Designing a nanobody against a Bacillus cereus protein

Target, the group-specific protein from Bacillus cereus: MNKSLSDSSNQLLQEIDRKMSIIESMLILRYISGYVPIEEAYEVHQMLLEVFQLLLMLQHESKMASLAKGLSLQLQTIQEAYTRIIR

Starting nanobody, numbered sequentially along the chain: QVQLVESGGGLVQAGGSLRLSCAVSGRTVSDDAMGWFRQAPGKEREFVATIAGNSDLTLYADSVKGRFTISRDTAKNMVFLQMNSLKIEDTALYYCAVLAVKIDEYGRPTDAYDYWGQGTQVTVSS

A model of the two together, with the target as the first chain:
Amino acid sequence: MNKSLSDSSNQLLQEIDRKMSIIESMLILRYISGYVPIEEAYEVHQMLLEVFQLLLMLQHESKMASLAKGLSLQLQTIQEAYTRIIR
Amino acid sequence: QVQLVESGGGLVQAGGSLRLSCAVSGRTVSDDAMGWFRQAPGKEREFVATIAGNSDLTLYADSVKGRFTISRDTAKNMVFLQMNSLKIEDTALYYCAVLAVKIDEYGRPTDAYDYWGQGTQVTVSS
């Protein structure tokens, strides 16, 4: 753990990780079944928006920009996987 | 039309306090991340504080941590910055911003777009 990160930055990173993990778990299950129920699609869209929003907050702090870029690439991978399931 | 109107700036002695307000129209403050930024003469605009849209998650610049507090009032559609223990180096034009997320027709995030106010001047004197 990098001790130079602020407590609020750590909380934000933990929330991003938590939400991305939830989305990934849901998508693994739905990848196996071959579809996403309509209610779960709304939940996935909401969590994607929330993660994207938290990444925007992180990006505006210059010392976190590189980390935010890496996390944004992870989010893009999740969005691509989601798109393949719901097509 | 999105509009942000900052107020509450002024002249204050070092060690004093000010509360900045931002009235937002055209968007709901609980839907987007909101932020305060500042620009001193001859310097680039810098991050001060942000608050997440649907939570209490906040982020502060190291230079203001422990002295400034961002908050919002969803009923009034306003965002605030409480500034305590002001220092001469806090002198700047303070901007409120909406950190908006664009979505596609399927509701997926695709891009970001910031909306900015005109700014309110904070001047800290010795």
């Amino acid at each position: 753990m990098n001790k130079s990160l602020s407590d609020s930055s750590n909380q934000l990173l933990q929330e991003i990780d938590r939400k991305m993990s939830i989305i990934e778990s849901m998508l693994i299950l739905r990848y196996i079944s071959g579809y996403v129920p309509i209610e779960e699609a709304y939940e996935v869209h909401q969590m994607l928006l929330e993660v994207f929003q938290l990444l925007l907050m992180l990006q505006h702090e210059s010392k976190m920009a590189s980390l935010a870029k890496g996390l944004s690439l992870q989010l893009q991978t999740i969005q691509e996987a989601y798109t393949r399931i719901i097509r | 039309q999105v509009q942000l109107v900052e107020s509450g700036g002024g002249l204050v002695q070092a060690g004093g306090s000010l509360r900045l307000s931002c009235a937002v129209s055209g968007r709901t403050v609980s839907d987007d991340a909101m932020g305060w930024f500042r620009q001193a003469p001859g310097k680039e605009r810098e991050f001060v504080a942000t608050i997440a849209g649907n939570s209490d998650l906040t982020l502060y610049a190291d230079s203001v941590k422990g002295r400034f507090t961002i908050s919002r009032d969803t009923a009034k559609n306003m965002v605030f910055l409480q500034m305590n223990s002001l220092k001469i180096e806090d002198t700047a034009l303070y901007y409120c911003a909406v950190l908006a997320v664009k979505i596609d027709e399927y509701g997926r995030p695709t891009d970001a777009y910031d909306y900015w106010g005109q700014g309110t001047q904070v001047t800290v004197s010795s």

All structures here were computed, and every change in binding reflects how a prediction model scored the interface, not a measurement.

1. The first candidate was A52M in CDR2, where the alanine lay against target M57. It was a better predicted binder and became the running best. The pose shifted, and the methionine packed against target E50, Q53 and L54, while framework F37 picked up target M57. A long, flexible side chain probably covered helix surface that alanine could not reach.

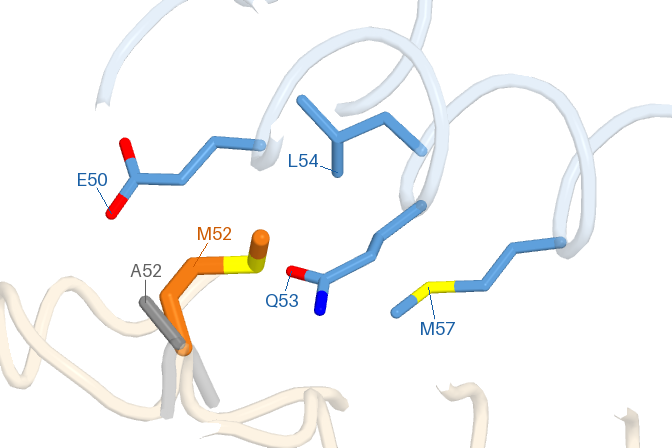
A52M near target E50, Q53, L54 and M57, with the old binder laid onto the new pose, the old side chain gray, the new one orange and target residues blue. Each close-up shows one of several predicted models, with close polar atoms joined by dashes; the text counts only contacts that most of the models share.

2. T110I replaced a CDR3 threonine that had no consistent contact with the target. The score was essentially unchanged, and the mutation was left out. Isoleucine found no stable partner either, so its extra hydrophobic surface apparently went unused.

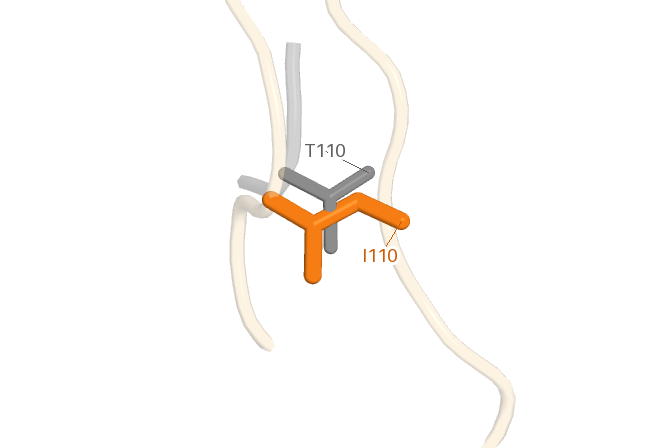
T110I, with no target residue near enough to draw.

3. V101Y altered a CDR3 valine that rested on target L49, F52 and Q53. This candidate was predicted to bind far more weakly. Tyrosine touched the same residues, but binder L99 lost its backbone hydrogen bond to target Q53, and binder M52 left target E50. The ring may have been too bulky for a spot that suited valine.

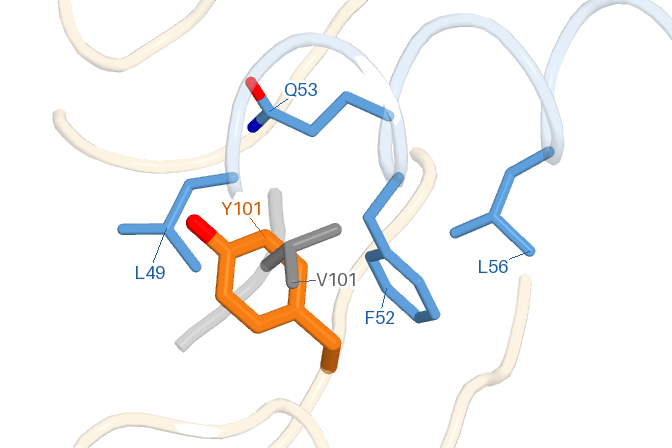
V101Y beside target L49, F52, Q53 and L56.

4. M52G removed the side chain that lay across target E50, Q53 and L54. The result was a much poorer predicted binder. It had no reliable pose, so its contacts could not be read. Glycine offers no side chain for packing and loosens the backbone, and either could have mattered.

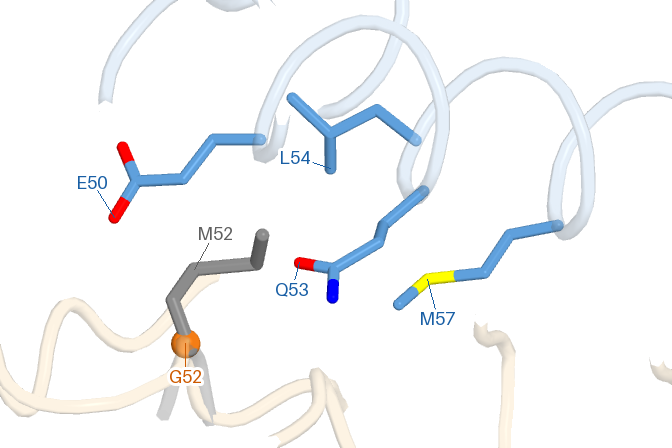
M52G near target E50, Q53, L54 and M57, with the variant laid onto the earlier design's pose.

5. In CDR2, L57F exchanged a leucine that packed against target E15. By the score, it was inferior to the running best. Phenylalanine still met E15, but framework D62 lost its hydrogen bonds to target D7 and N10. The larger ring perhaps disturbed how the neighboring framework sat on that helix.

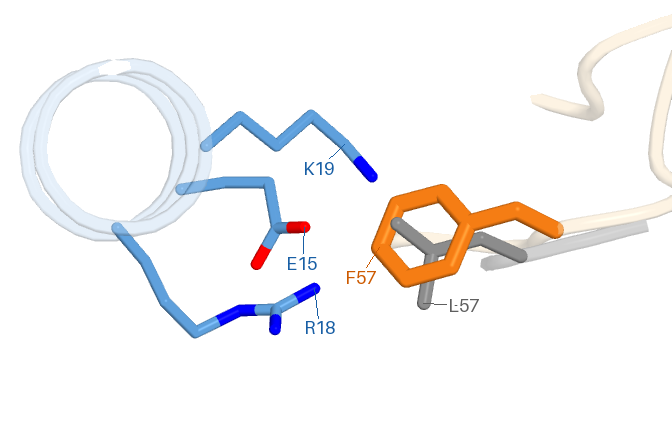
L57F with target E15, R18 and K19.

6. R108V changed a CDR3 arginine that leaned on target Q79. The candidate was predicted to bind more tightly, and it became the running best, with M52 retained. Valine packed against both Q79 and Y82 of the target. Binder P109 gained target H45 and L48, and binder T110 reached Q79. A compact hydrophobic residue likely let the loop settle closer than a long, charged one had.

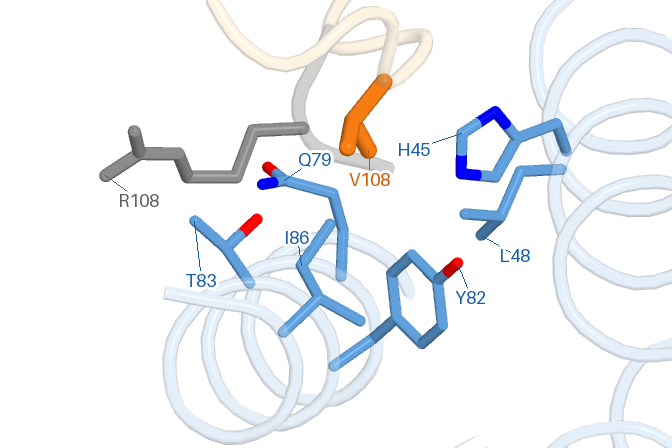
R108V among target H45, L48, Q79, Y82, T83 and I86, with the old binder laid onto the new pose.

7. M34V concerned a CDR1 methionine with no lasting hold on the target. It was predicted to be harmless but no help, and was not kept. Valine also stayed out of the interface, as expected for a position that usually faces a nanobody's core.

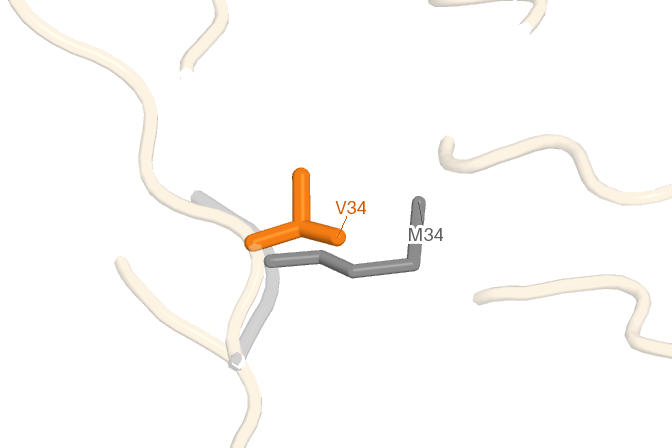
M34V, with no target residue within drawing range.

8. G107S added a side chain to a CDR3 glycine whose backbone hydrogen-bonded to target H45. Predicted binding stayed about level, so glycine remained. Serine made the same bond, which plausibly explains the tolerance, since a backbone contact needs no particular side chain.

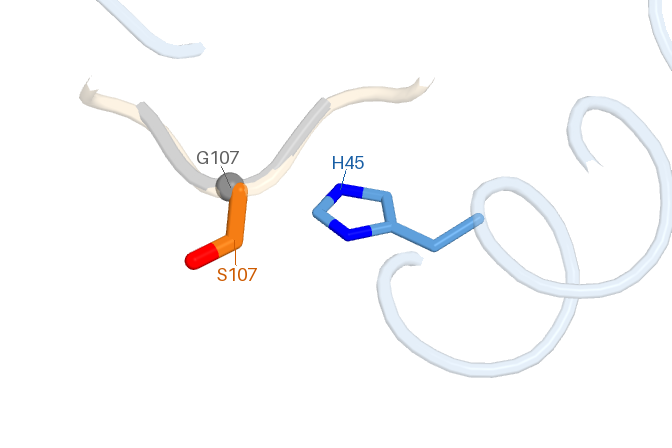
G107S next to target H45.

9. T110I was tried again, now that the threonine touched target Q79. The candidate was neither superior nor inferior by the score, and was set aside. Isoleucine simply took over the Q79 contact, suggesting that the threonine hydroxyl contributed little.

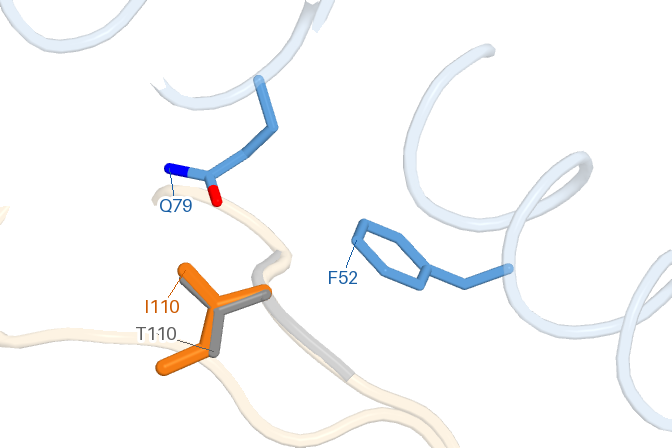
T110I near target F52 and Q79.

10. D114Y replaced a CDR3 aspartate that packed on target L56 and hydrogen-bonded to target H60. The mutation was predicted to be very harmful. Tyrosine still bonded to H60 but gave up L56, while framework R45 lost its own bond to H60 and framework E44 left target K63. A small acidic residue probably fitted beside the histidine, where a large ring displaced its neighbors.

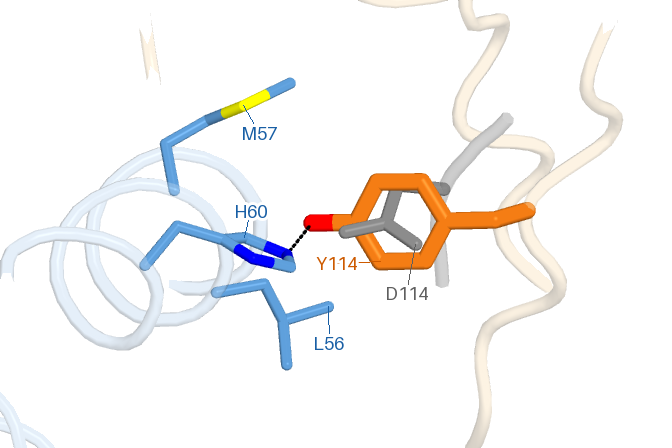
D114Y with target L56, M57 and H60.

11. L99T shortened a CDR3 leucine that contacted target Q53, L56 and M57 and made a backbone hydrogen bond to Q53. This was an equally good predicted binder, and the running best stood. Threonine lost M57 but preserved the rest, so reaching M57 from here seemed dispensable.

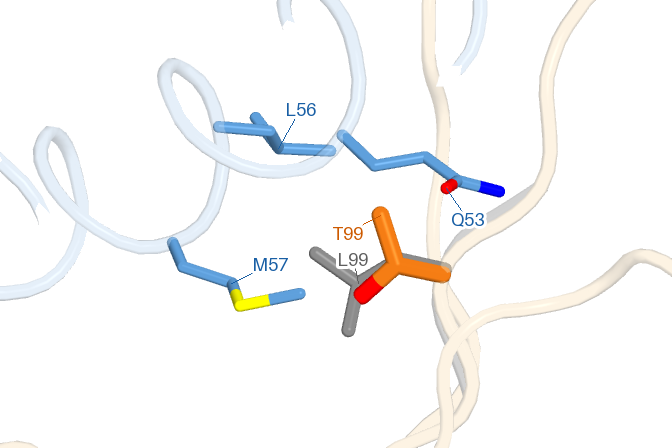
L99T beside target Q53, L56 and M57.

12. T110S trimmed the binder threonine resting against target Q79. The score hardly moved, and threonine stayed. Serine only grazed target F52 and Q79, but binder D104 and the backbone of binder P109 formed hydrogen bonds to Q79, possibly making up the difference.

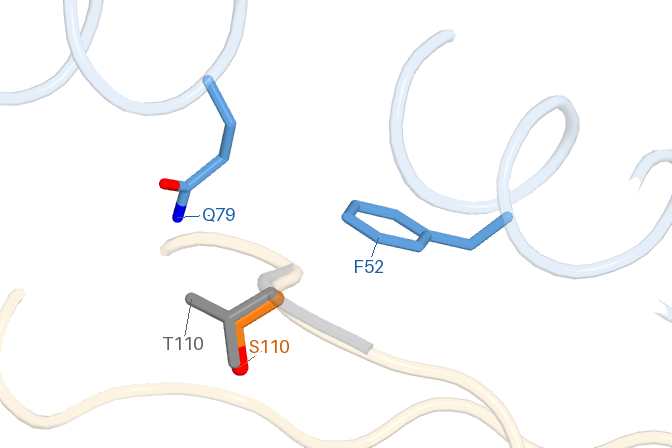
T110S near target F52 and Q79.

13. M52W put tryptophan in place of the binder methionine spanning target E50, Q53 and L54. The candidate was far inferior by the score. Tryptophan packed on E50 and L54 and hydrogen-bonded to Q53, yet binder D31 lost its backbone bond to Q53, and binder N54 its bond to E50. Since methionine also outdid alanine and glycine, the site appeared to favor reach without rigid bulk.

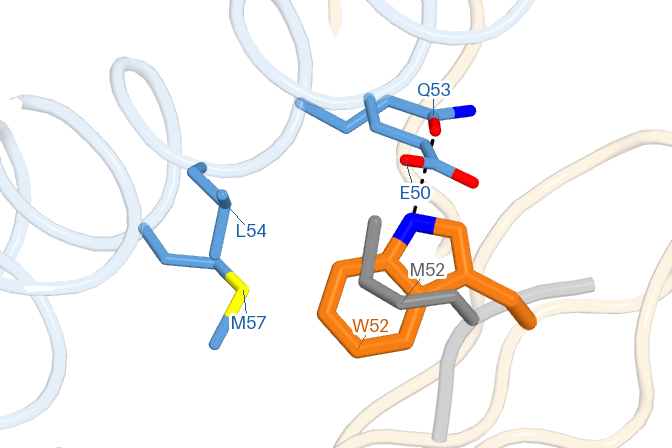
M52W against target E50, Q53, L54 and M57.

14. T110F introduced an aromatic ring where the binder's threonine met target Q79. It was predicted to bind about as tightly as the running best and was not adopted. Phenylalanine merely brushed target F52 and Q79. With small, branched and aromatic residues all scoring alike, this position probably lay at the rim of the interface.

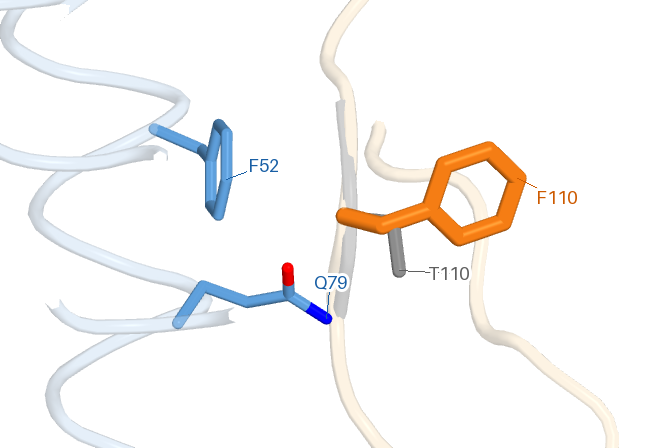
T110F near target F52 and Q79.

15. N54I swapped a CDR2 asparagine that hydrogen-bonded to target Q46 and E50. The mutation was predicted to be neutral, and asparagine was retained. Isoleucine packed against target Q46 and L49, while the backbone of binder S55 bonded to E50. Hydrophobic contact seemed to offset the lost side-chain bonds.

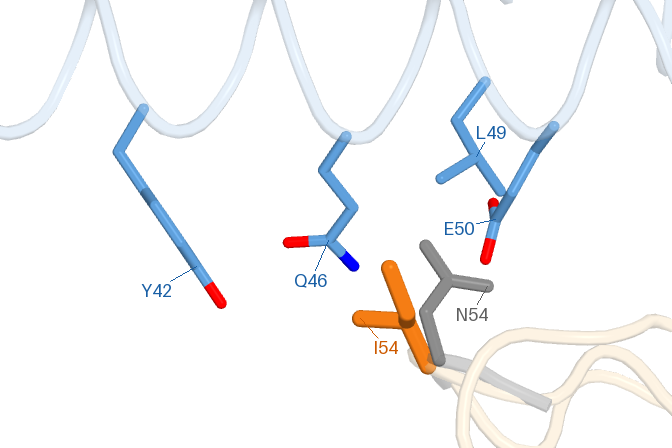
N54I among target Y42, Q46, L49 and E50.

16. D32N removed the charge from a CDR1 aspartate that only skimmed target Q53. It gave a poorer predicted binder. Asparagine was similarly peripheral, but neighboring binder D31 lost its backbone hydrogen bond to Q53. The aspartate may have helped hold the loop in position, although its own target contacts did not explain the result.

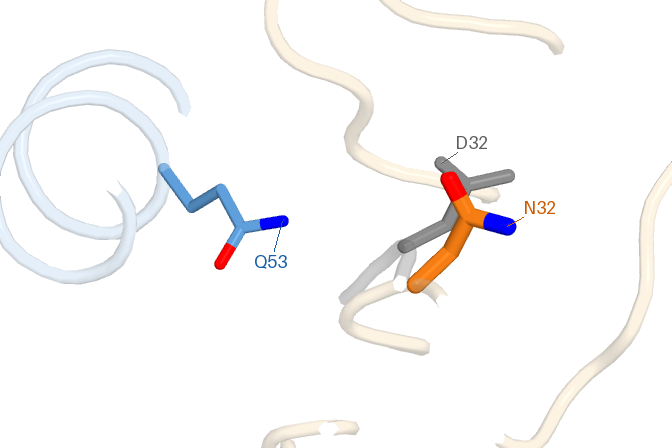
D32N close to target Q53.

17. L57Y returned to the CDR2 leucine lying on target E15. Binding was predicted to be weaker. Tyrosine added a hydrogen bond to E15, but the backbone bonds from binder Y60 to target Q11 and from binder D31 to target Q53 disappeared. As with phenylalanine, an aromatic ring here seemed to unsettle contacts elsewhere.

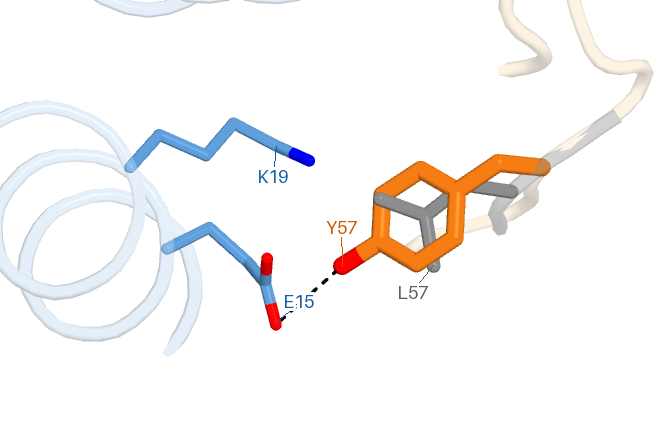
L57Y with target E15 and K19.

18. P109L replaced the CDR3 proline nestled among target H45, L48, L49 and F52. This candidate was a far poorer predicted binder. Leucine held only F52, and distant framework contacts with target D7 and Q11 were lost as well. Proline's compact ring likely both fitted this largely hydrophobic patch and fixed the shape of the loop.

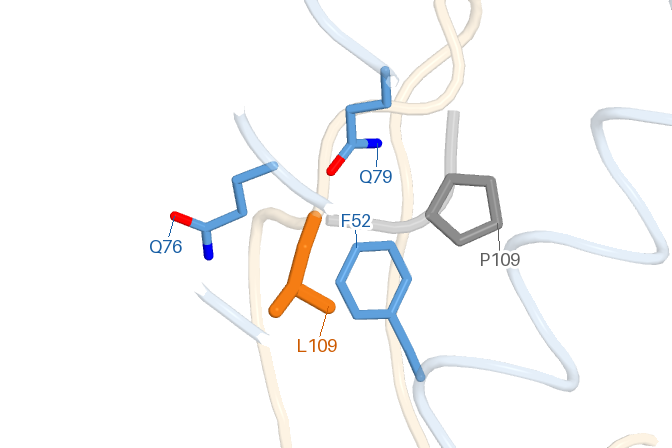
P109L near target F52, Q76 and Q79, with the old binder laid onto the new pose.

19. D111S changed a CDR3 aspartate that made only glancing contact with target F52. Predicted binding was much the same, and the mutation was not carried forward. Serine was equally marginal, suggesting that the charge mattered little.

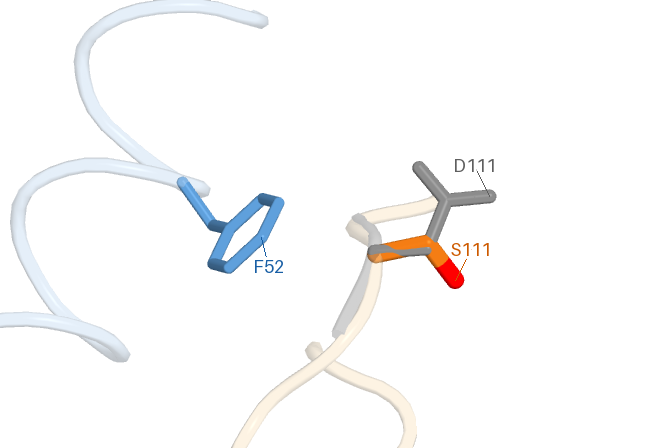
D111S beside target F52.

The best design overall was candidate 6, carrying A52M+R108V. It was a far better predicted binder than the starting nanobody, and its interface was modelled with confidence.

Final sequence: QVQLVESGGGLVQAGGSLRLSCAVSGRTVSDDAMGWFRQAPGKEREFVATIMGNSDLTLYADSVKGRFTISRDTAKNMVFLQMNSLKIEDTALYYCAVLAVKIDEYGVPTDAYDYWGQGTQVTVSS

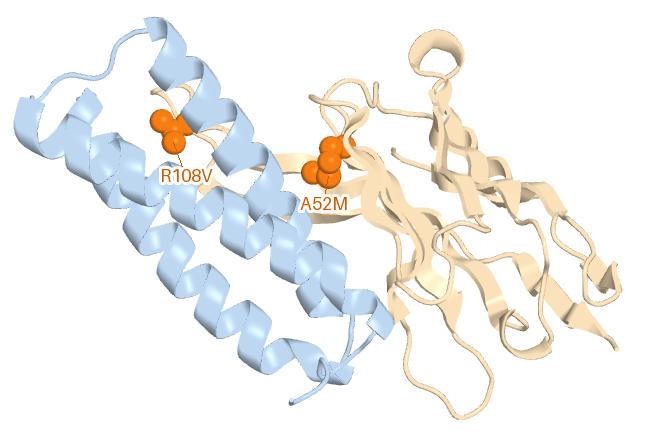
The final complex, with the target pale blue, the binder pale orange and the side chains that differ from the start as orange spheres.

The predictions favored moderately sized hydrophobic side chains against this target's helices: a flexible methionine at binder position 52 across target E50, Q53 and L54, valine at 101 on target L49 and Q53, and valine at 108 against target Q79 and Y82. They also favored proline at 109 in the patch around target L48, L49 and F52, and leucine at 57 beside target E15. Among polar residues, they preferred aspartate at 114 by target H60 and at 32 next to the backbone bond from binder D31 to target Q53.

Binder positions 34, 54, 99, 107, 110 and 111 tolerated the substitutions tried, without predicted gain. The changes to avoid, by these predictions, were the aromatic replacements at 52, 57, 101 and 114, glycine at 52, leucine at 109 and asparagine at 32. Even a new hydrogen bond did not rescue a bulky residue when established contacts elsewhere were lost.